Designing a nanobody against a tail assembly chaperone

A binder at this site faced a mixed chemical problem. The target's helices displayed hydrophobic side chains and glycine backbone among acidic and basic groups, so nonpolar surface had to be covered without leaving nearby charges short of partners. The target was a tail assembly chaperone from Bifidobacteriaceae, possibly a single domain of it, and the binder was a nanobody. All structures and binding effects described here were predicted, and none was measured.

Target sequence: MSTPKQPQDHKPKKGPRTVTVQDVTVTVDPDVFDDLDVLEMLYRIQSADEDGGDDSDALAIVPFLMRILGPSYKPAKDALRDPDTGRIPLEKVGAFLGDLMGKLAPNS

Starting nanobody: DVQLVESGGGLVQAGGSLGLSCAASGTSSGFNRVGWYRQAPGKQREMVATSFSDGSTNYADSAKGRFTISRDNAKNTVYLQMNSLKPEDTAVYYCNYREQTGLLRSENYWGQGTQVTVSS

Computed backbone of the complex, before any changes:
Amino acid sequence: MSTPKQPQDHKPKKGPRTVTVQDVTVTVDPDVFDDLDVLEMLYRIQSADEDGGDDSDALAIVPFLMRILGPSYKPAKDALRDPDTGRIPLEKVGAFLGDLMGKLAPNS
Amino acid sequence: DVQLVESGGGLVQAGGSLGLSCAASGTSSGFNRVGWYRQAPGKQREMVATSFSDGSTNYADSAKGRFTISRDNAKNTVYLQMNSLKPEDTAVYYCNYREQTGLLRSENYWGQGTQVTVSS
């Protein structure tokens, strides 16, 4: 008597993953996070988010986005740009990152 | 303070339908993400459906084609319509509200949960 077990193991996919965030298709290679420079950027951004944090540490968002978005960096900026002011508000960048991480790690 | 109250759970036969709702109060304006998660006994909590700040939606593979997330902003309420229910959908269903408060920081709120039981 056979009892087939079909464990649906949702192991993370290896290699680059592609998701769509706010009409921008983004491909993220998870190996970009295995990088001390990227971890340092994350540390600085998180420190700037804290109450009393140093606003100059928020500037690390720029090299961080360039690194994780790669070719999608310019399309992402264009999608986030306010058509009336021409600016890219940091509040919109935060929402974009939140949605991106939520799509990459839905069970976190 | 943010408060989330789920309702609509209950007992239903396999193949049936249920509609869940989650009434939210104390939510701030701005970018938010809402979703439904479920947890069966002895299992980890898993995402079922998410509505993102841009209005896009994402579904677990087990829910695609059967479940639909929607919102009514005027009532500050999020819904999950569940059709073609199966015994494996039996779980406590939780409403989740997540508010992005910084570049990497978010606040995460959960409801009390509502039991859904699907009998064969």
């Amino acid at each position: 008597m056979s009892t087939p077990k079909q464990p649906q193991d949702h192991k993370p996919k290896k290699g680059p993953r592609t998701v769509t965030v706010q009409d921008v298709t983004v491909t993220v290679d998870p190996d970009v996070f295995d990088d001390l420079d990227v971890l340092e950027m994350l540390y600085r951004i998180q420190s700037a988010d804290e109450d009393g944090g140093d606003d100059s540490d928020a500037l690390a968002i720029v090299p961080f986005l360039m690194r994780i978005l790669g070719p999608s960096y310019k399309p992402a900026k264009d999608a986030l740009r306010d058509p009336d002011t021409g600016r890219i508000p940091l509040e919109k960048v935060g929402a974009f990152l939140g949605d991106l991480m939520g799509k990459l790690a839905p069970n976190s | 303070d943010v408060q989330l109250v789920e309702s609509g759970g209950g007992l239903v036969q396999a193949g049936g339908s249920l509609g869940l709702s989650c009434a939210a109060s104390g939510t701030s304006s701005g970018f938010n993400r809402v979703g439904w998660y479920r947890q069966a006994p002895g299992k980890q909590r898993e995402m079922v459906a998410t509505s993102f700040s841009d209005g896009s939606t994402n579904y677990a593979d087990s829910a695609k084609g059967r479940f639909t997330i929607s919102r009514d902003n005027a009532k500050n309420t999020v819904y999950l319509q569940m059709n073609s229910l199966k015994p494996e959908d039996t779980a406590v269903y939780y409403c989740n509200y997540r508010e992005q408060t910084g570049l990497l920081r978010s606040e995460n709120y959960w409801g009390q949960g509502t039991q859904v039981t699907v009998s064969s």

Residues were numbered sequentially along each chain rather than by an antibody scheme. Mutations always refer to the binder, and each variant was compared with the parent sequence, meaning the best design up to that point.

The first variant combined R33L, D54S, R98P and R105H, and it came out far behind in the prediction. In the parent, binder D54 in CDR2 and R98 in CDR3 hydrogen-bonded to the backbone of target Q22 and S108, respectively. Binder R105 lay against target D49, while R33 in CDR1 only grazed the surface. The variant could not be docked reliably, and no single mutation could be blamed.

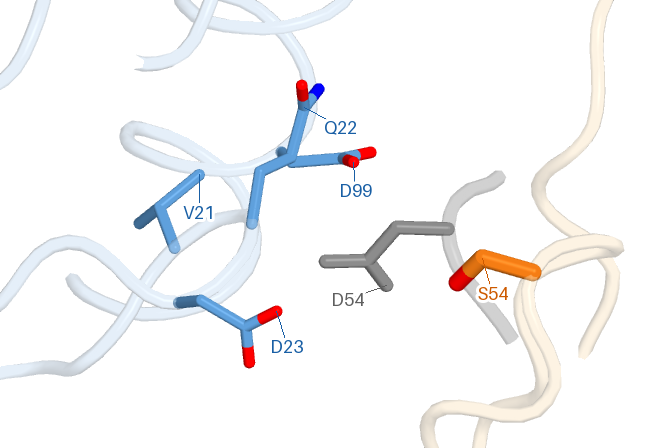
D54S overlaid on the parent's pose near target Q22 and D99, with the old side chain gray, the new one orange and target residues blue. Only one of the repeated predictions is pictured each time, with dashes for its possible hydrogen bonds; only those that persist from model to model count as bonds in the text.

With S53G alone, predicted binding was reduced. The serine in CDR2 had hydrogen-bonded to target D99. No dependable pose emerged, but glycine removes the hydroxyl and loosens the backbone, either of which could have mattered.

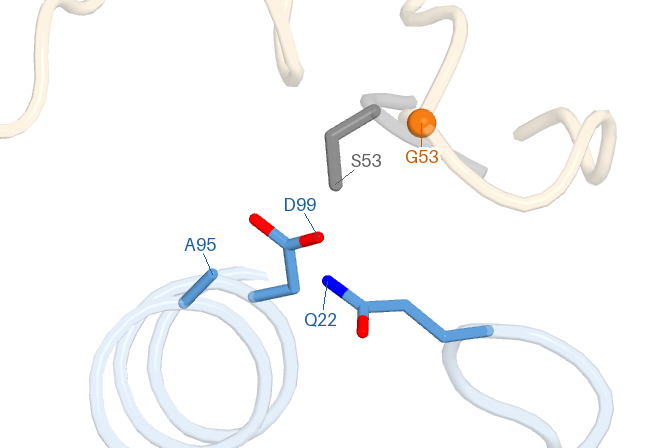
S53G beside target Q22, A95 and D99.

S53P was computed to be unfavorable too, and its placement was uncertain. Proline stiffens a loop where glycine relaxes it, yet both lack a hydroxyl. This suggested that the common cost was losing a donor for the carboxylate of target D99.

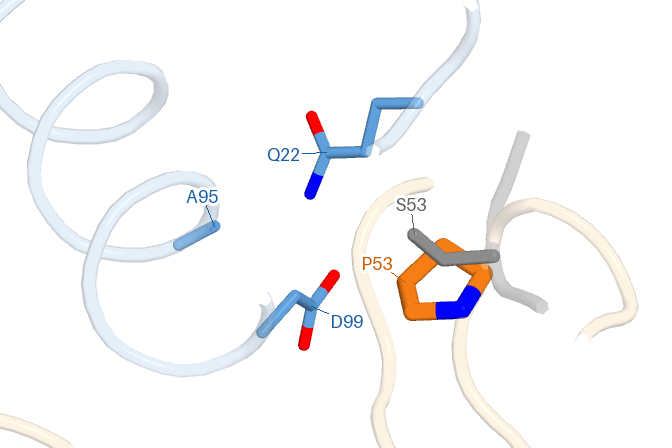
S53P beside target Q22, A95 and D99.

F31I, D54N, Q100T and L103F together greatly reduced predicted binding. Binder F31 in CDR1 had covered target E91, K92 and A95, and Q100 in CDR3 had rested on target G94. Binder L103 had nestled among target I45, I61 and V93, where a rigid ring might fit poorly. With no trustworthy pose and D54 also changed, that remained conjecture.

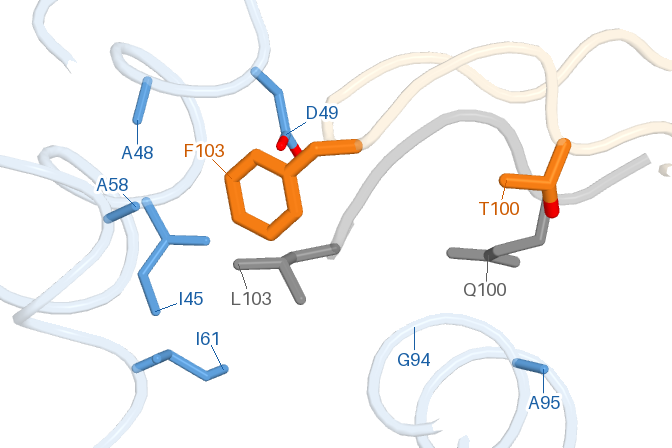
L103F and Q100T overlaid on the parent's pose near target I45, I61 and G94.

The variant carrying F31M, S56E, L104P and R105L came out behind in the prediction, without a settled pose. Binder S56 had hydrogen-bonded to target K103, and L104 had contacted target L42, I45 and Q46 while its backbone bonded to D49. Proline has no amide hydrogen to offer a carboxylate, a plausible but unisolated cause.

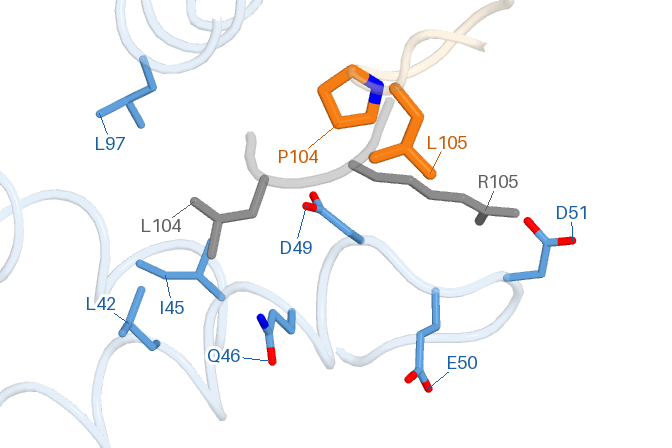
L104P and R105L overlaid on the parent's pose near target I45, Q46 and D49.

Predicted binding was reduced by the combination of F31Y, G102D, L104F and R105M. Binder G102 had lightly brushed target D49 and G94. Adding an acid there while removing the neighboring arginine made CDR3 more negative beside D49, which may have been repulsive. No reliable structure was available to separate this from the aromatic changes.

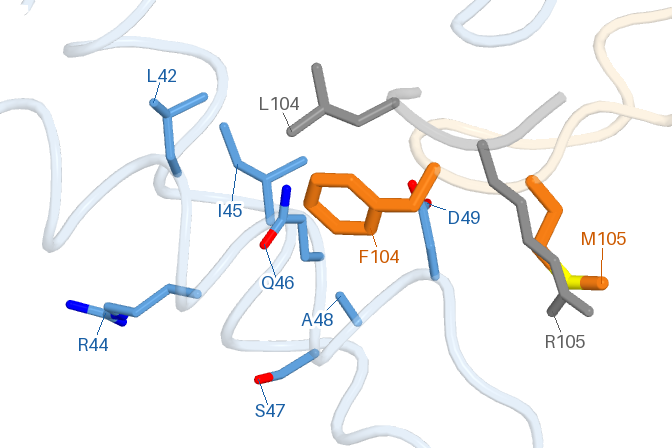
L104F and R105M overlaid on the parent's pose near target I45, Q46 and D49.

Q100R on its own was computed to be unfavorable. The glutamine had lain over target G94, where the absence of a side chain exposes the helix backbone. Arginine is longer and charged, and may have suited that patch less well, although its position could not be established.

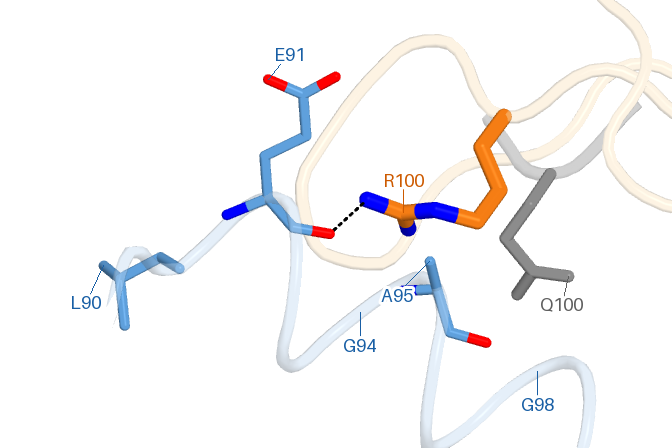
Q100R near target E91, G94 and A95.

Q100L likewise fell behind the parent in the prediction and left the docking unresolved. Because a nonpolar replacement also lost ground, charge alone could not explain both results. Glutamine's shape or neutral amide may have suited the loop near target G94.

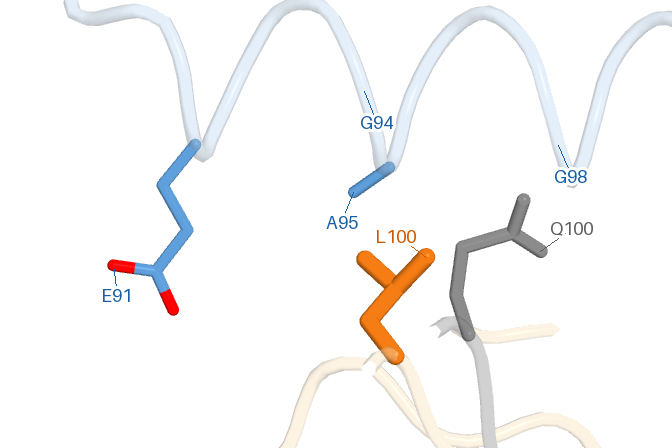
Q100L near target E91, G94 and A95.

When D54S was tested alone, predicted binding was reduced. The aspartate sat close to target D99, so removing its charge might have seemed helpful. However, it also touched target Q22 and hydrogen-bonded to its backbone. The variant had no secure pose, but those interactions probably outweighed the repulsion.

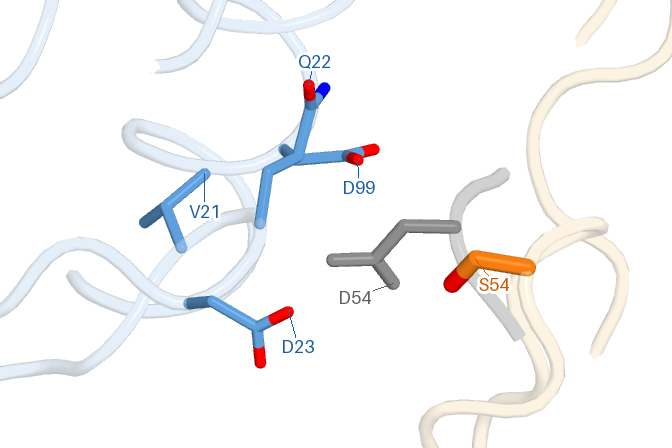
D54S overlaid on the parent's pose near target V21, Q22, D23 and D99.

F31H, F52H, S53N and R105S were jointly computed to be strongly unfavorable. Binder F52 in CDR2 had spread across target D99, G102 and K103, much as F31 covered the earlier part of that helix. Smaller, more polar rings may have covered these surfaces poorly, but the polar partners of target D99 and D49 changed too, and the complex was left undefined.

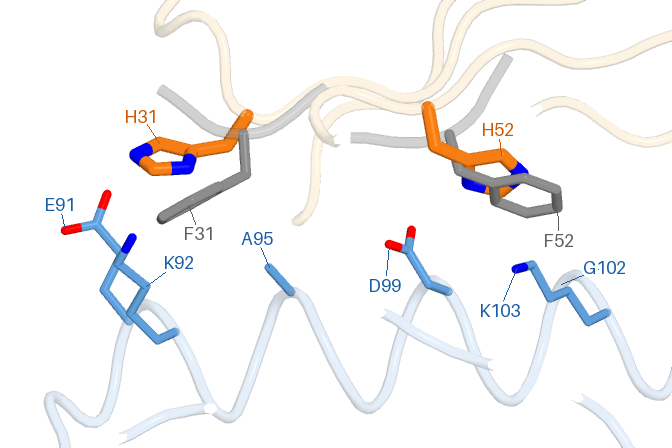
F52H and F31H overlaid on the parent's pose near target E91, A95, D99 and K103.

A variant with S28K, N32Y, Q100G and L104F came out behind in the prediction. Binder S28 and N32 in CDR1 had made no lasting target contact, whereas Q100 and L104 had touched target G94 and the patch around I45. The CDR3 changes were thus the more obvious suspects, though the pose was too doubtful to tell.

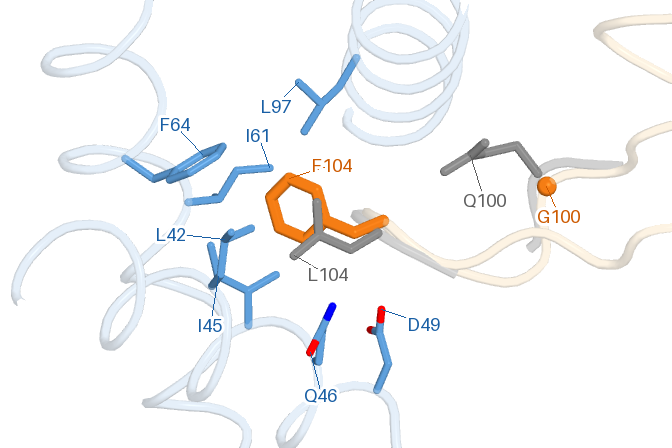
L104F and Q100G near target L42, I45, Q46 and L97.

L104Y alone reduced predicted binding. Leucine had fitted against target L42, I45 and Q46, with its backbone bonded to D49. The variant's placement was uncertain, but a larger, flat ring may have disturbed that fit, consistent with the earlier variants containing L104F.

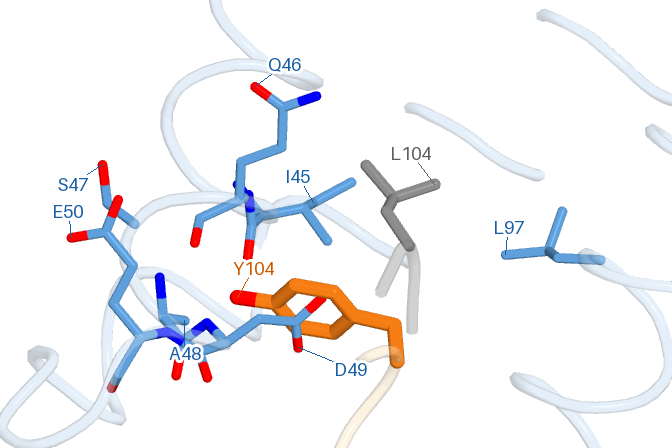
L104Y overlaid on the parent's pose near target I45, Q46, D49 and L97.

G102N was computed to be unfavorable and gave no convincing pose. The binder glycine's faint contacts with target D49 and G94 did not explain this. Glycine permits tight turns in little space, so it may have helped position the leucines that followed it.

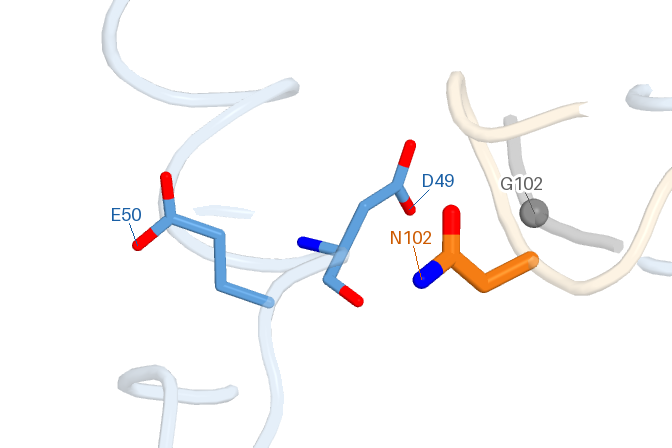
Binder G102N overlaid on the parent's pose near target D49 and E50.

With F52I, the design came out behind in the prediction. Phenylalanine had offered a broad face to target D99, G102 and K103. Branched isoleucine presumably could not cover that shallow surface as well, although no firm pose showed it.

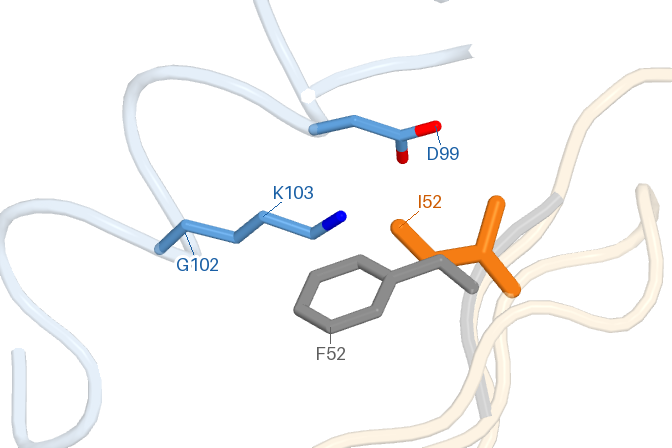
F52I overlaid on the parent's pose near target D99, G102 and K103.

R33I improved predicted binding. Arginine had skimmed target G98 and G102, and isoleucine just as lightly met G98 and D99. Elsewhere, the backbone of binder S53 and D54 gained hydrogen bonds to target D99, while binder R98 lost its bond to target S108 and L104 lost contact with target L42. The more compact side chain may have let CDR2 settle against the helix. This variant became the parent sequence.

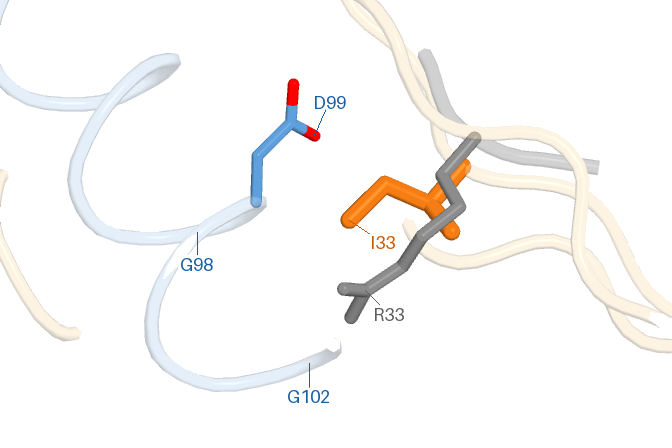
R33I beside target G98, D99 and G102.

I33V fell far behind the new parent in the prediction and could not be placed reliably. Isoleucine's slight contact with target G98 and D99 did not account for so large an effect from one methylene group. Evidently smaller was not simply better, and the position may have required a precise fit.

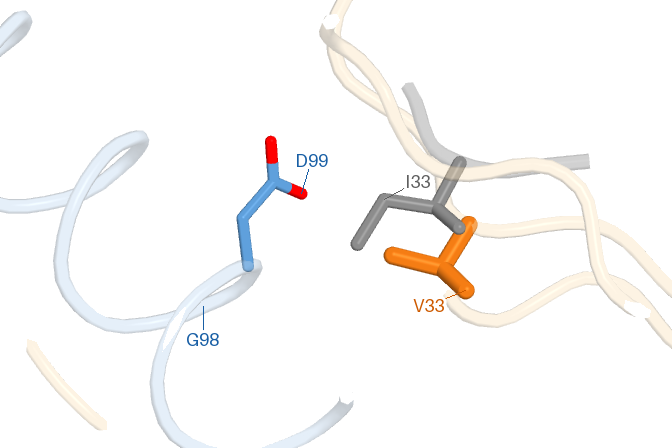
I33V beside target G98 and D99.

F31Y, tested alone on the R33I parent, was computed to be favorable. In that parent the phenylalanine contacted only target A95, whereas tyrosine also reached E91 and K92. A ring with a polar tip plausibly suited this charged rim. Binder F52 and N58 gained contact with target S108, N58 through a hydrogen bond as well, while framework M47 lost its backbone bond to target N107. The mutation was carried forward, showing that its earlier appearance in a losing group had said little about its own effect.

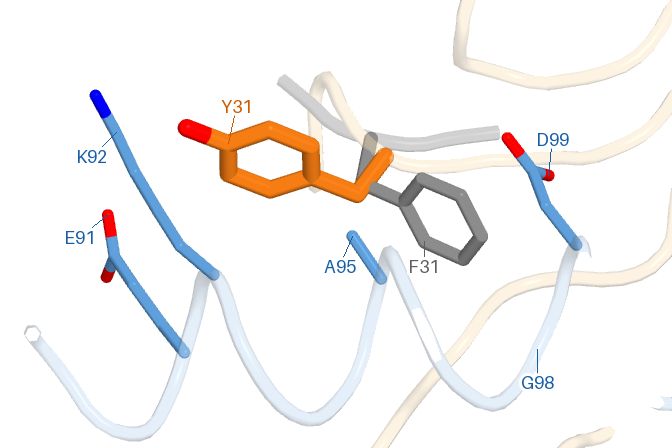
F31Y beside target E91, K92 and A95.

Combining N58I, L103I, L104E and R105L sharply reduced predicted binding, leaving no credible pose. Binder N58 lost the amide suited to bonding with target S108, and L103 changed shape beside target I45, I61 and V93. L104E put a charge where leucine had met target I45 and L97, while R105L removed a positive charge beside target D49. Each was a possible cost, but none was isolated.

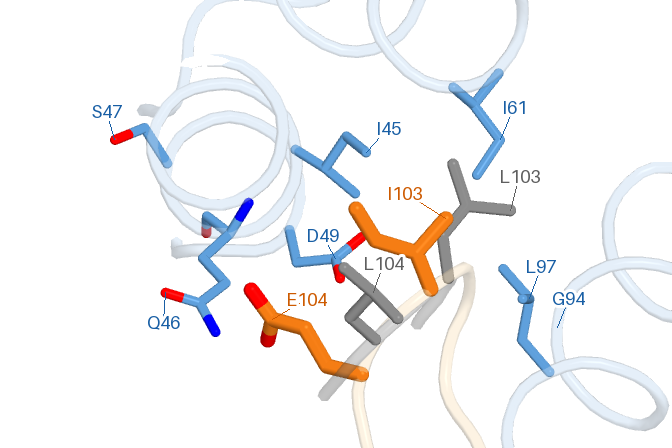
L103I and L104E overlaid on the parent's pose near target I45, D49, I61 and L97.

The variant with N32I, S53T, N58Q and T101R came out ahead in the prediction. Binder T53 kept serine's hydrogen bonds to target D99 and added packing, as expected from a retained hydroxyl and an extra methyl. The longer Q58 bonded to the backbone of target K103 instead of S108. Positions 32 and 101 made no persistent contact before or after. Framework Y37 and M47 re-engaged target P106 and N107, while binder F52 left target S108 and Q100 left target G94. All four mutations were kept, and the credit could not be divided.

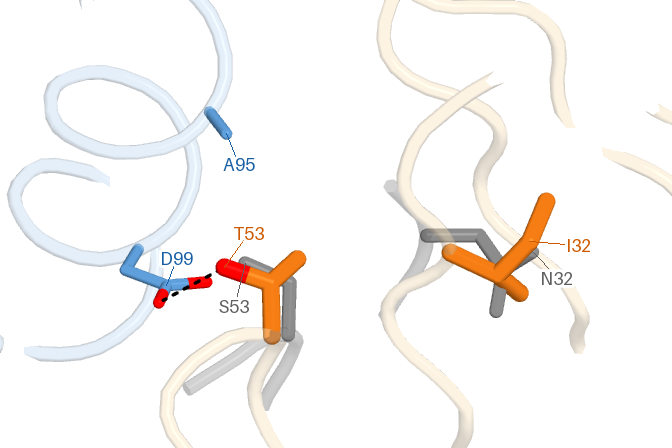
S53T and N32I with target A95 and D99.

That variant was the best overall. It carried F31Y, N32I, R33I, S53T, N58Q and T101R, had a confidently modelled interface, and came out far ahead of the start in the prediction.

Final nanobody: DVQLVESGGGLVQAGGSLGLSCAASGTSSGYIIVGWYRQAPGKQREMVATSFTDGSTQYADSAKGRFTISRDNAKNTVYLQMNSLKPEDTAVYYCNYREQRGLLRSENYWGQGTQVTVSS

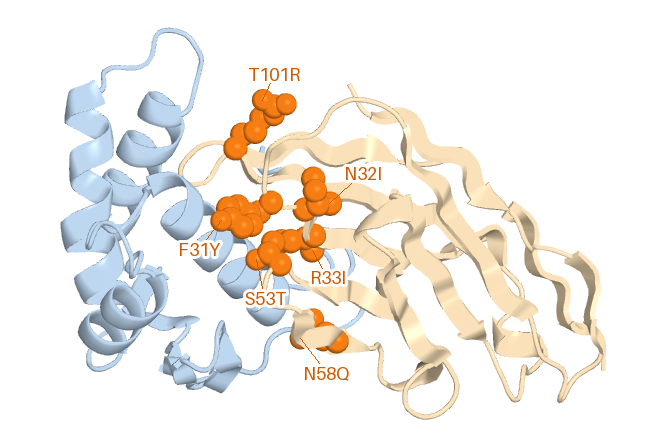
The final complex, with the target pale blue, the binder pale orange and side chains that differ from the start as orange spheres.

Against this target, the predictions favored aromatic cover along one helix, with binder Y31 over target E91, K92 and A95 and binder F52 over target D99, G102 and K103. Isoleucine was preferred at binder position 33, beside target G98. Target D99 was best served by a small hydroxyl side chain at binder 53 and by the CDR2 backbone. Binder D54 was worth keeping despite the nearby acid, since it bonded to target Q22 and finally formed a salt bridge with target K103, a residue also engaged by binder S56 and Q58. In CDR3, the favored designs kept L103 and L104 on the hydrophobic patch of target I45, I61, L90, V93 and L97, with the backbone of binder 103 to 105 bonded to target D49. Framework Y37 and M47 held target P106 and N107.

The predictions argued against shortening binder I33 to valine, removing the hydroxyl at 53 or the acid at 54, replacing the ring at 52 with isoleucine, or putting an aromatic ring at 104. They also favored leaving binder Q100 and G102 alone, even though neither had a notable contact in the final model.